The target is a putative small heat shock protein from Staphylococcus.

Target sequence: MIQNTSNLPQDLLEGLLSDHHEFKVNVYQSDNQYTVEAELPGYQKEHISINYEDKTLTITAKHSDAQQDDMTYLIKERSTDEQSRQFIFKNIDTNAIKATMDDGILSVILPIKQTKTQISID

Starting nanobody, numbered sequentially along its chain: QVQLQESGGGLVQAGGSLRLSCAVSGITVDDALMYWYRQAPGKQRELVAIIMPSGKTKYADSAKGRFTISRDNTKNTVYLQMDNLKPEDTAVYYCNAMGFVYSYWGQGTQVTVSS

The predicted pose of the binder on its target:
Amino acid sequence: MIQNTSNLPQDLLEGLLSDHHEFKVNVYQSDNQYTVEAELPGYQKEHISINYEDKTLTITAKHSDAQQDDMTYLIKERSTDEQSRQFIFKNIDTNAIKATMDDGILSVILPIKQTKTQISID
Amino acid sequence: QVQLQESGGGLVQAGGSLRLSCAVSGITVDDALMYWYRQAPGKQRELVAIIMPSGKTKYADSAKGRFTISRDNTKNTVYLQMDNLKPEDTAVYYCNAMGFVYSYWGQGTQVTVSS
């Protein structure tokens, strides 16, 4: 019999599956913007791609293997694979998206589009 | 209320094909990130494929060239076409819908590939 209902609470199910996410994030809203904070220690900016298209923010990071020559991992707990995460954000002013990286944290700021017209009296 | 129902799993010989379906109600499949994941016994659940609202897709390395994610917006259904199946593809396959503040999972469908 194929199960046709989910009995797991959404928070519990997300917790069970978050072990497969390579980089951790915080996502929050403040004032007129959303912020995604991604833990990407050791990643160079040139190997991080940030794309927003059709409601979807995609963050992709590839770890540089500049140290691949002549080494053997004795313990390897950090992924060296390409890591990618996607997030849905609606109503974003795409021309104003900014990203900064500091202390191994990538911050992507997504300003919410504001439609406000000031009417002048002649 | 959101429901995701997978179907199309079963037993298949190596080299064979299966098409999984994920019938969705309560949300529209072109307004969410739609995922297929799989979990083999004793292993962690792993991503297989994504189809985004734009229709763009991404695949795990293990699935590239053999699996195709697609959707039919009129039936509100997401598919995973699996070709050239291998015993290591044996797993429970799960459909997941993820939006801004929600994430919903199906109950999974078993795929067993015999050598």

Every structure and every effect on binding described here comes from computation, not experiment.

Q: Binder K58, in CDR2, only grazes target T60, S84 and Q86. How would you characterise the impact of K58W on the bound state?

A: It is predicted to be stabilised, so this mutant becomes the incumbent. The tryptophan makes no lasting contact, but the nanobody shifts and CDR2 engages target D54 more closely. Any benefit seems indirect.

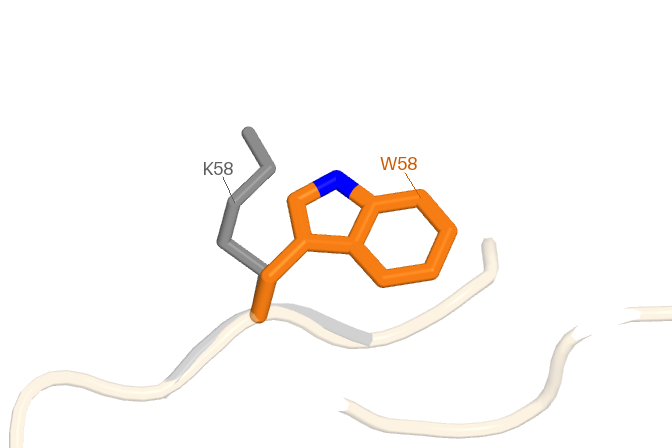
K58W with no target residue close enough to draw; close-ups show old side chains gray, new ones orange and target residues blue. In every panel, a dashed line is a polar contact in that particular model; a bond that most other predictions lack is treated as absent in the text.

Q: In the binder, A32 of CDR1 brushes target I88, while M52 and P53 of CDR2 rest against target D54, with P53 also reaching target K55. With A32L, M52K and P53L, is the nanobody expected to bind better or worse than the incumbent?

A: Far worse, in the prediction. The mutant cannot be placed reliably, so no new contacts single out a culprit.

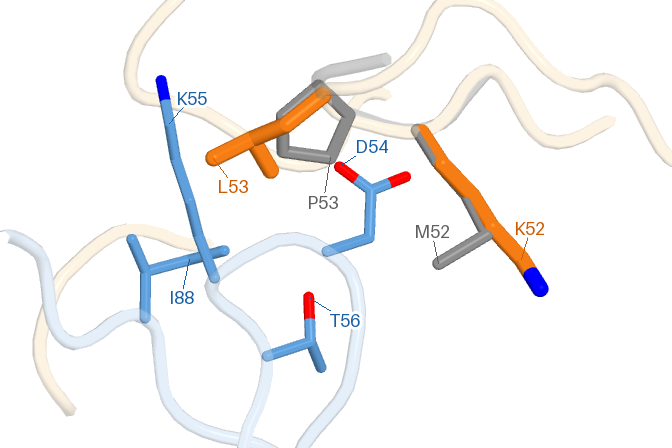
P53L and M52K, overlaid on the earlier pose, by target D54, K55 and I88.

Q: Binder V101, in CDR3, nestles against target V27, F87 and F89, and A32 skims target I88. Is binding lost with A32P and V101K?

A: Yes, predicted binding declines steeply, with no dependable pose. Burying a charge in that greasy patch should be costly, though proline could also distort CDR1.

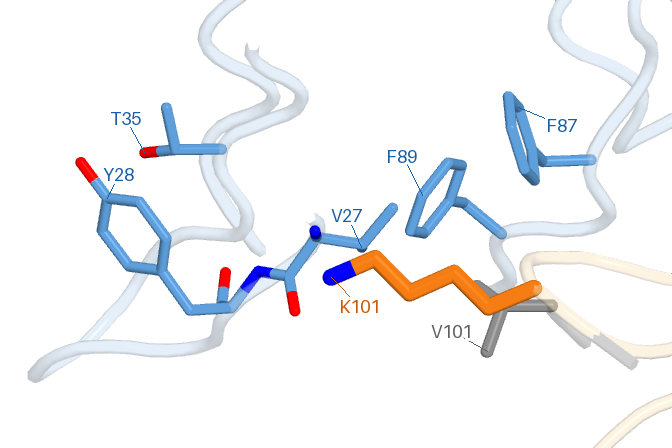
V101K, overlaid on the earlier pose, by target V27, F87 and F89.

Q: Binder M98, in CDR3, lies against target Q86 and F87. Its neighbour F100 contacts target Y34 and F89 and shares a backbone hydrogen bond with target I88, which A32 grazes. What do A32V, M98Y and F100Y do to the bound state?

A: It is strongly destabilised in the model, and its geometry becomes uncertain. All three substitutions add bulk, so crowding is plausible.

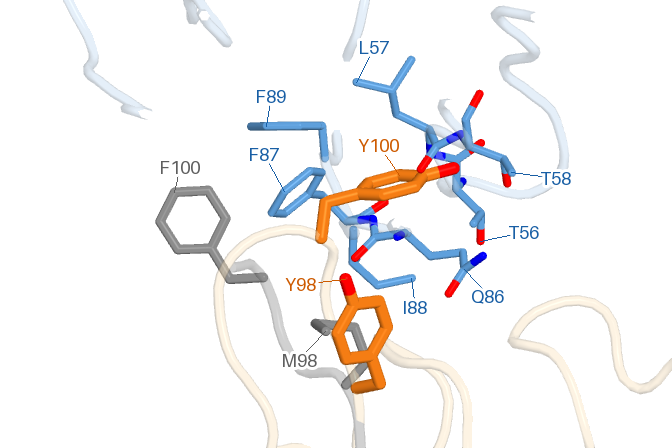
F100Y and M98Y, overlaid on the earlier pose, by target Q86, F87, I88 and F89.

Q: Binder D31, in CDR1, forms salt bridges with target K55 and K90; L33 touches target T56 and I88, and Y35 brushes target Q86. Tell me whether the mutant with D31Y, L33N and Y35G is predicted to bind better or worse than the incumbent.

A: Worse, as computed. The nanobody docks differently, with Y31 against target S84, R85 and Q86, N33 against target L16, and G35 making no lasting contact. Losing both charge pairing and hydrophobic contact probably unseats CDR1.

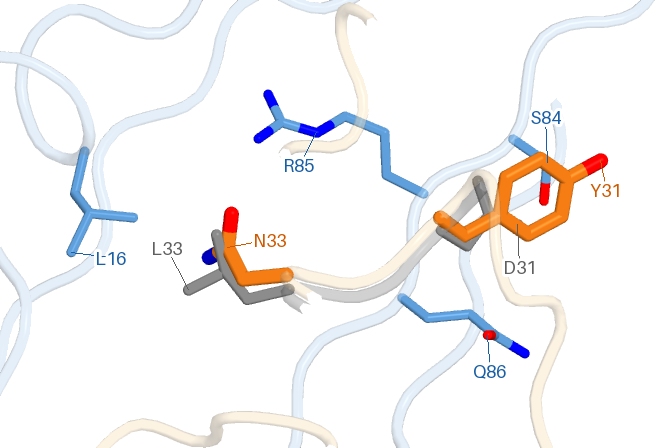
D31Y and L33N by target L16, S84, R85 and Q86.

Q: Binder S54 hydrogen-bonds to target D54, while F100 and V101 cover the patch around target F89. Is binding lost with S54T, F100N and V101G?

A: Yes, predicted binding falls sharply, and no convincing pose emerges. Stripping two hydrophobic side chains from CDR3 is the likeliest cause.

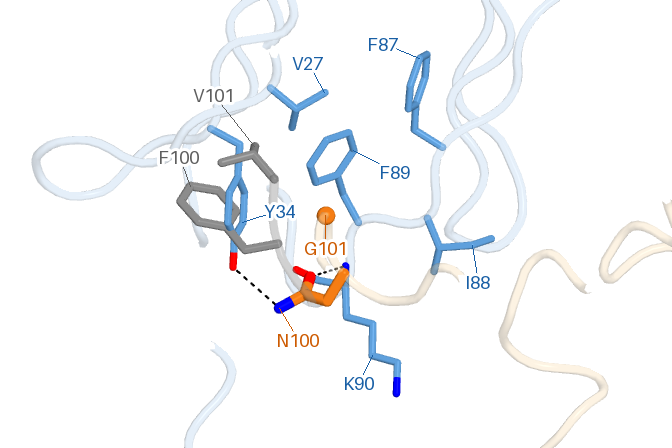
F100N and V101G by target V27, Y34, F87 and F89.

Q: Binder M52 leans on target D54, M98 touches target Q86 and F87, and S103 in CDR3 has no regular partner. How do M52K, M98I and S103R affect the bound state?

A: It is predicted to be stabilised, and all three carry forward. K52 only skims target D54, I98 keeps target Q86, and R103 finds no lasting partner here. The shifted pose lets binder Y35 hydrogen-bond to target Q86, which may help, but no single substitution can claim the gain.

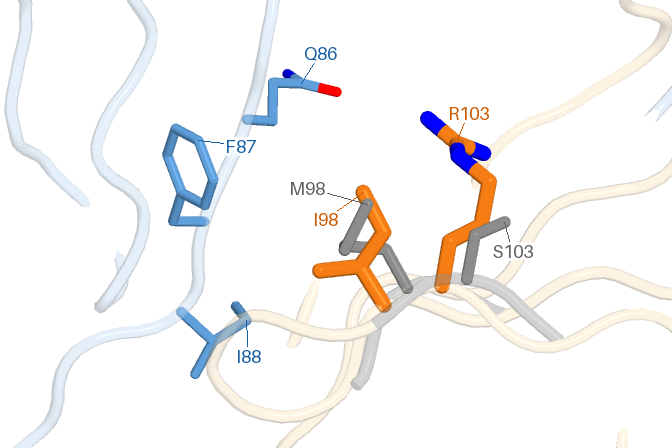
M98I and S103R with target Q86, F87 and I88.

Q: Binder A32 grazes target I88, F100 meets target Y34 and F89, and V101 meets target V27, F87 and F89. Is predicted binding better or worse with A32Y, F100W and V101F?

A: Much worse, by prediction, with no trustworthy placement. Hydrophobic character alone seems insufficient; these larger rings may not fit.

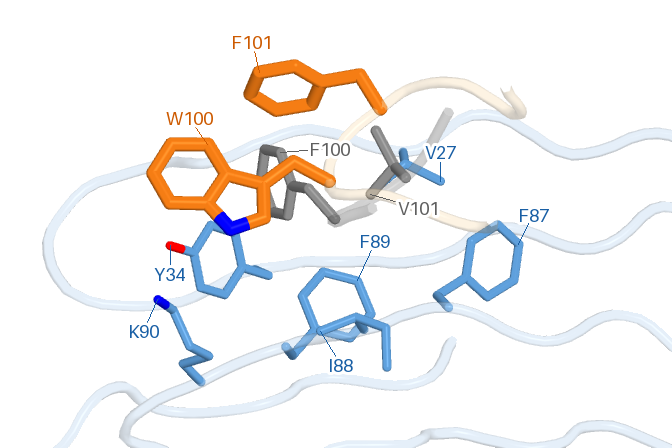
F100W and V101F, overlaid on the earlier pose, by target V27, Y34, F87 and F89.

Q: Binder L33 touches target T56, Q86 and I88, P53 touches target D54, and F100 sits against target Y34 and F89. Is binding lost with L33I, P53R and F100W?

A: Yes, modelled binding declines. R53 forms a salt bridge with target D54 but approaches the like charge of target K90. W100 keeps its backbone bond yet loses both aromatic partners, I33 loses target T56, and binder D31 parts from target K55. These costs apparently outweigh the new bridge.

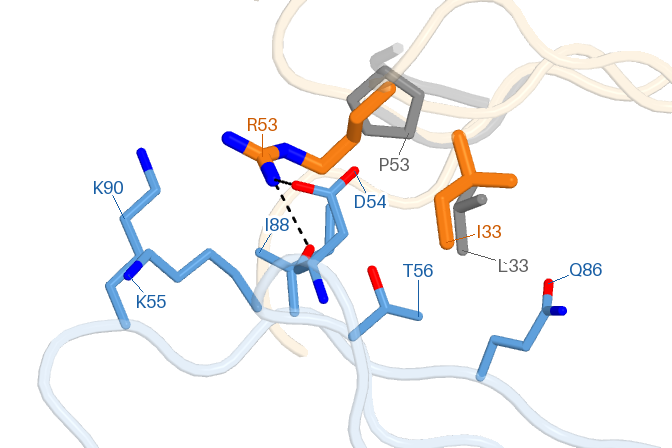
P53R and L33I by target D54, T56, I88 and K90.

Q: Binder D31 pairs with target K55 and K90, and F100 with target Y34 and F89. How would you characterise the bound state after D31Y and F100L?

A: It is heavily destabilised in the prediction, with no reliable pose. Removing the salt bridges, the aromatic ring, or both could be responsible.

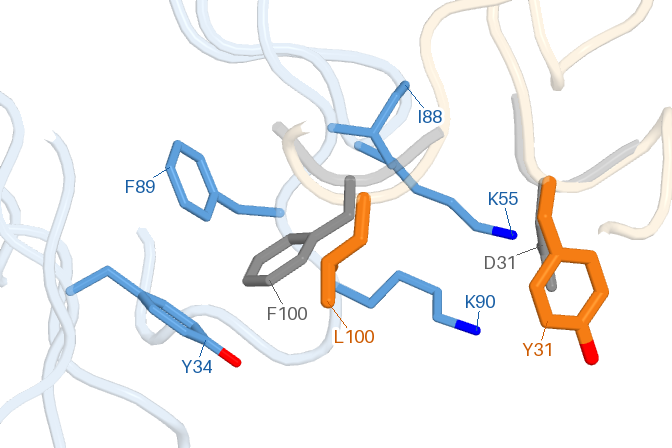
F100L and D31Y, overlaid on the earlier pose, by target Y34, K55, F89 and K90.

Q: Binder Y35 hydrogen-bonds to target Q86, P53 touches target D54, and F100 touches target Y34 and F89. Do Y35L, P53V and F100W leave modelled binding better or worse?

A: Worse, the model says. V53 reaches target K55 and I88, but W100 loses target Y34, and L35, lacking a hydroxyl, meets target L16 instead of Q86. New framework contacts with target L16 and D19 seem not to compensate.

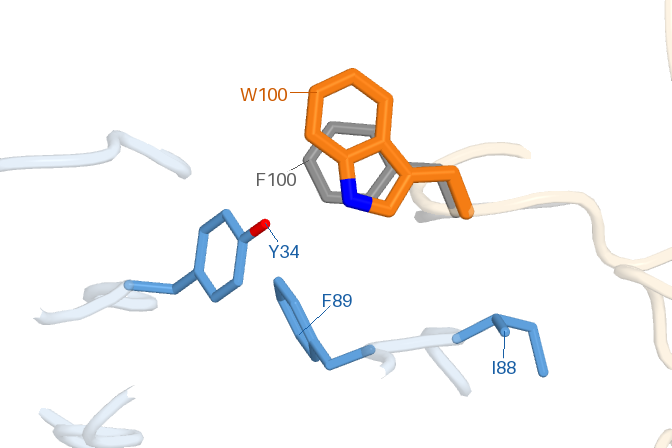
F100W by target Y34, I88 and F89.

Q: Binder P53 rests against target D54. Is binding lost with P53L alone?

A: No, predicted binding is preserved, and the incumbent stays. Leucine reaches target K55 and I88, while binder D31 loses its bridge to target K55, perhaps an even trade.

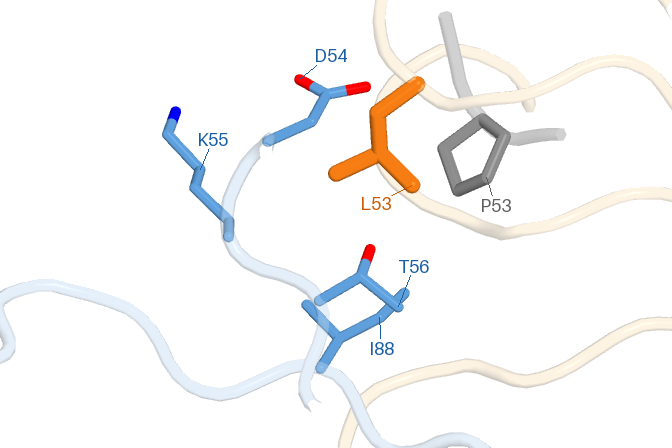
P53L by target D54, K55, T56 and I88.

Q: Binder P53 still touches target D54, and G99 in CDR3 has no lasting contact. What does P53L together with G99F do to the bound state?

A: It is computed to be stabilised, and both are kept. L53 makes the same trade as before, so the gain points to G99F. Yet F99 merely brushes target I88, so contacts explain little; replacing glycine may stiffen the loop.

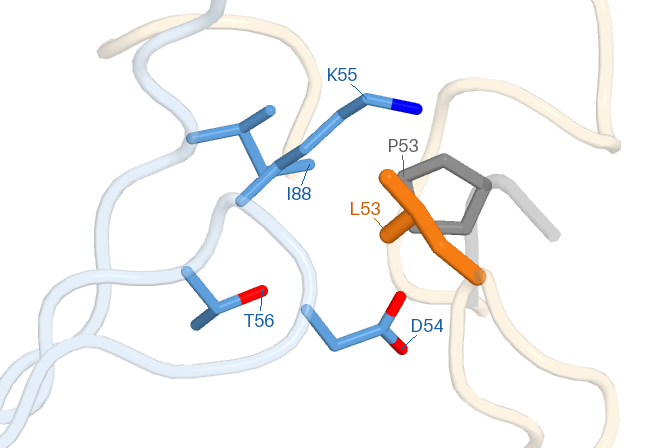
P53L in the double mutant, by target D54, K55, T56 and I88.

Q: Binder L53 lies against target K55 and I88, and F100 bonds to the backbone of that same isoleucine. Is computed binding better or worse with L53R and F100P?

A: Far worse in the model, with no credible pose. An earlier R53 mutant still docked, so suspicion falls on proline, which has neither an aromatic ring nor a backbone NH to donate.

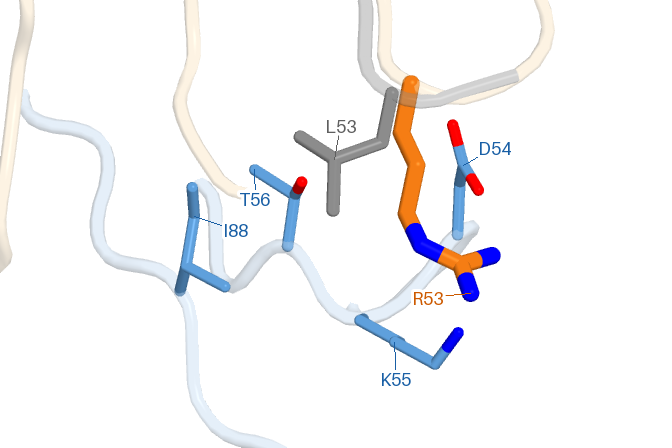
L53R, overlaid on the earlier pose, by target D54, K55 and I88.

Q: Binder K52 skims target D54, and K56, also in CDR2, has no regular partner. Is binding lost with K52M and K56R?

A: No, it is predicted to hold about level, and neither is kept. M52 contacts target L8, L12 and D54, while R56 touches target L8 and forms a salt bridge with target E53. Added contacts need not bring a gain.

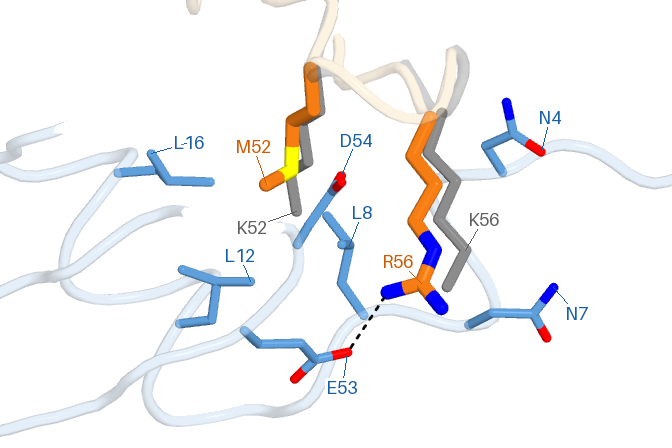
K52M and K56R by target L8, L12, E53 and D54.

Q: Binder L33 touches target Q86 and I88, S54 hydrogen-bonds to target D54, and F100 meets target Y34 and F89. How do L33F, S54Q and F100Y affect the bound state?

A: It is destabilised, as modelled. Q54 and Y100 retain their predecessors' contacts, whereas F33 exchanges target I88 for T56. That exchange may be the cost, though it is not tested alone.

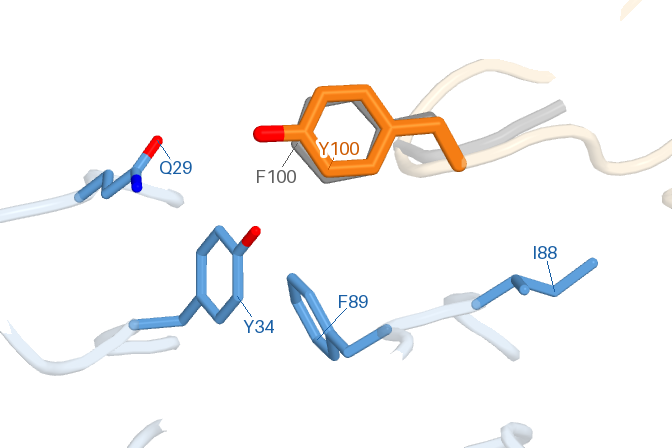
F100Y by target Q29, Y34, I88 and F89.

Q: Binder F100 contacts target Y34 and F89, and V101 contacts target V27, F87 and F89. Tell me whether F100W and V101F leave predicted binding better or worse than the incumbent's.

A: Far worse, by prediction. W100 retains only its backbone bond to target I88, and F101 loses target F87. Oversized side chains probably prevent a snug fit.

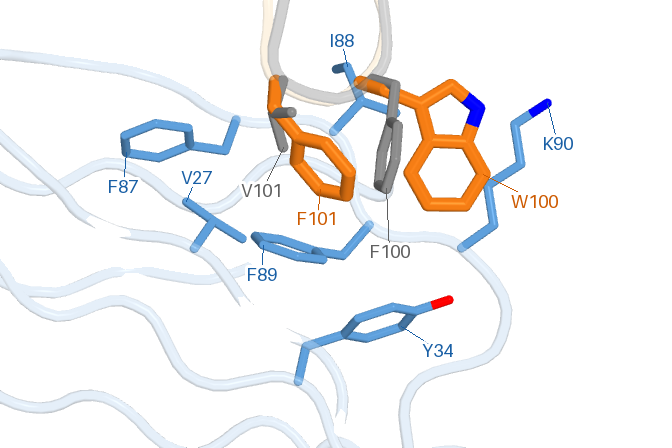
V101F and F100W by target V27, Y34, F87 and F89.

Q: Binder Y35 hydrogen-bonds to target Q86, and L53 touches target K55 and I88. Is binding lost with Y35H and L53Y?

A: Yes, computed binding declines. The shorter histidine only grazes target Q86, and Y53 swaps target I88 for K90. Either loss could matter.

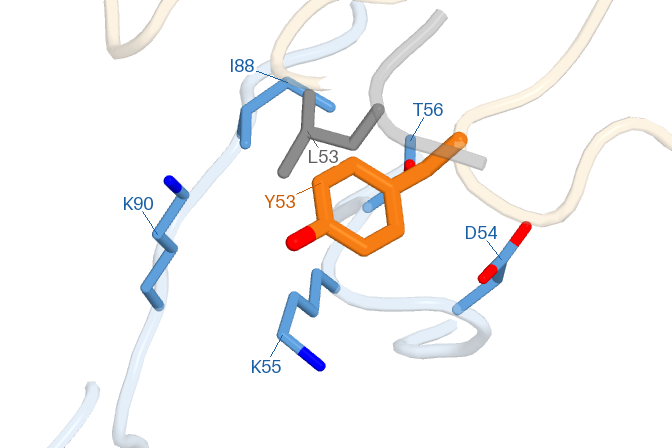
L53Y by target K55, I88 and K90.

Q: Binder A32 only brushes target I88. How would you characterise the impact of A32R on the bound state?

A: It is predicted to be greatly destabilised, with no reliable pose. Leucine, proline, valine and tyrosine here accompanied the same result, suggesting that this position needs a small residue, whether for clearance or for the shape of CDR1.

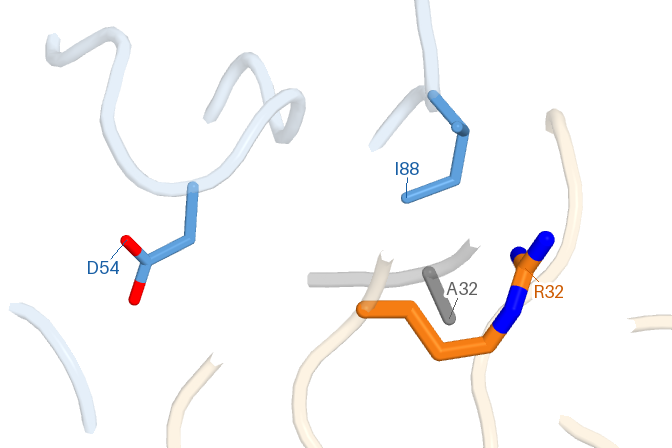
A32R by target D54 and I88.

The best design carries M52K, P53L, K58W, M98I, G99F and S103R. Its predicted binding is far better than the starting nanobody's, and its interface is modelled with moderate confidence.

Final sequence: QVQLQESGGGLVQAGGSLRLSCAVSGITVDDALMYWYRQAPGKQRELVAIIKLSGKTWYADSAKGRFTISRDNTKNTVYLQMDNLKPEDTAVYYCNAIFFVYRYWGQGTQVTVSS

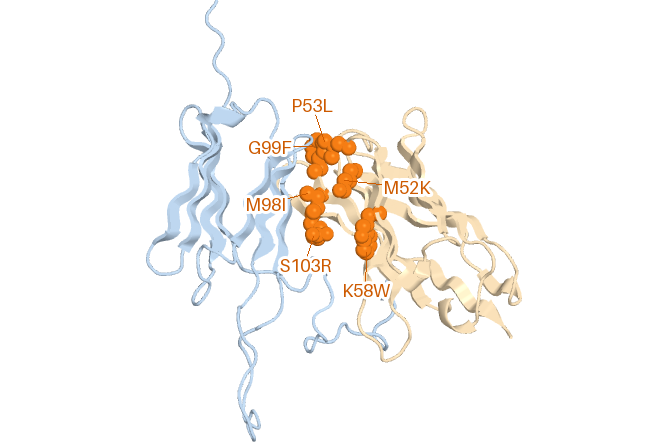
The final complex, target pale blue and binder pale orange, with side chains that differ from the start as orange spheres.

The predictions favor a closely fitted hydrophobic CDR3: binder F100 against target Y34 and F89, its backbone bonded to target I88, and compact V101 against target V27, F87 and F89. Binder L33, L53 and I98 extend the contact across target K55, Q86 and I88. Around these, the final model pairs binder D31 with target K90, Y35 with target Q86, S54 with target D54, and R103 with target E22. Binder W58 and F99 appear helpful despite little direct contact.

The predictions argue against anything larger than alanine at binder position 32, the clearest warning because one substitution there is tested alone. On evidence from combined substitutions, they also disfavor changing the size or polarity of binder F100 and V101, or giving up D31, L33 or Y35.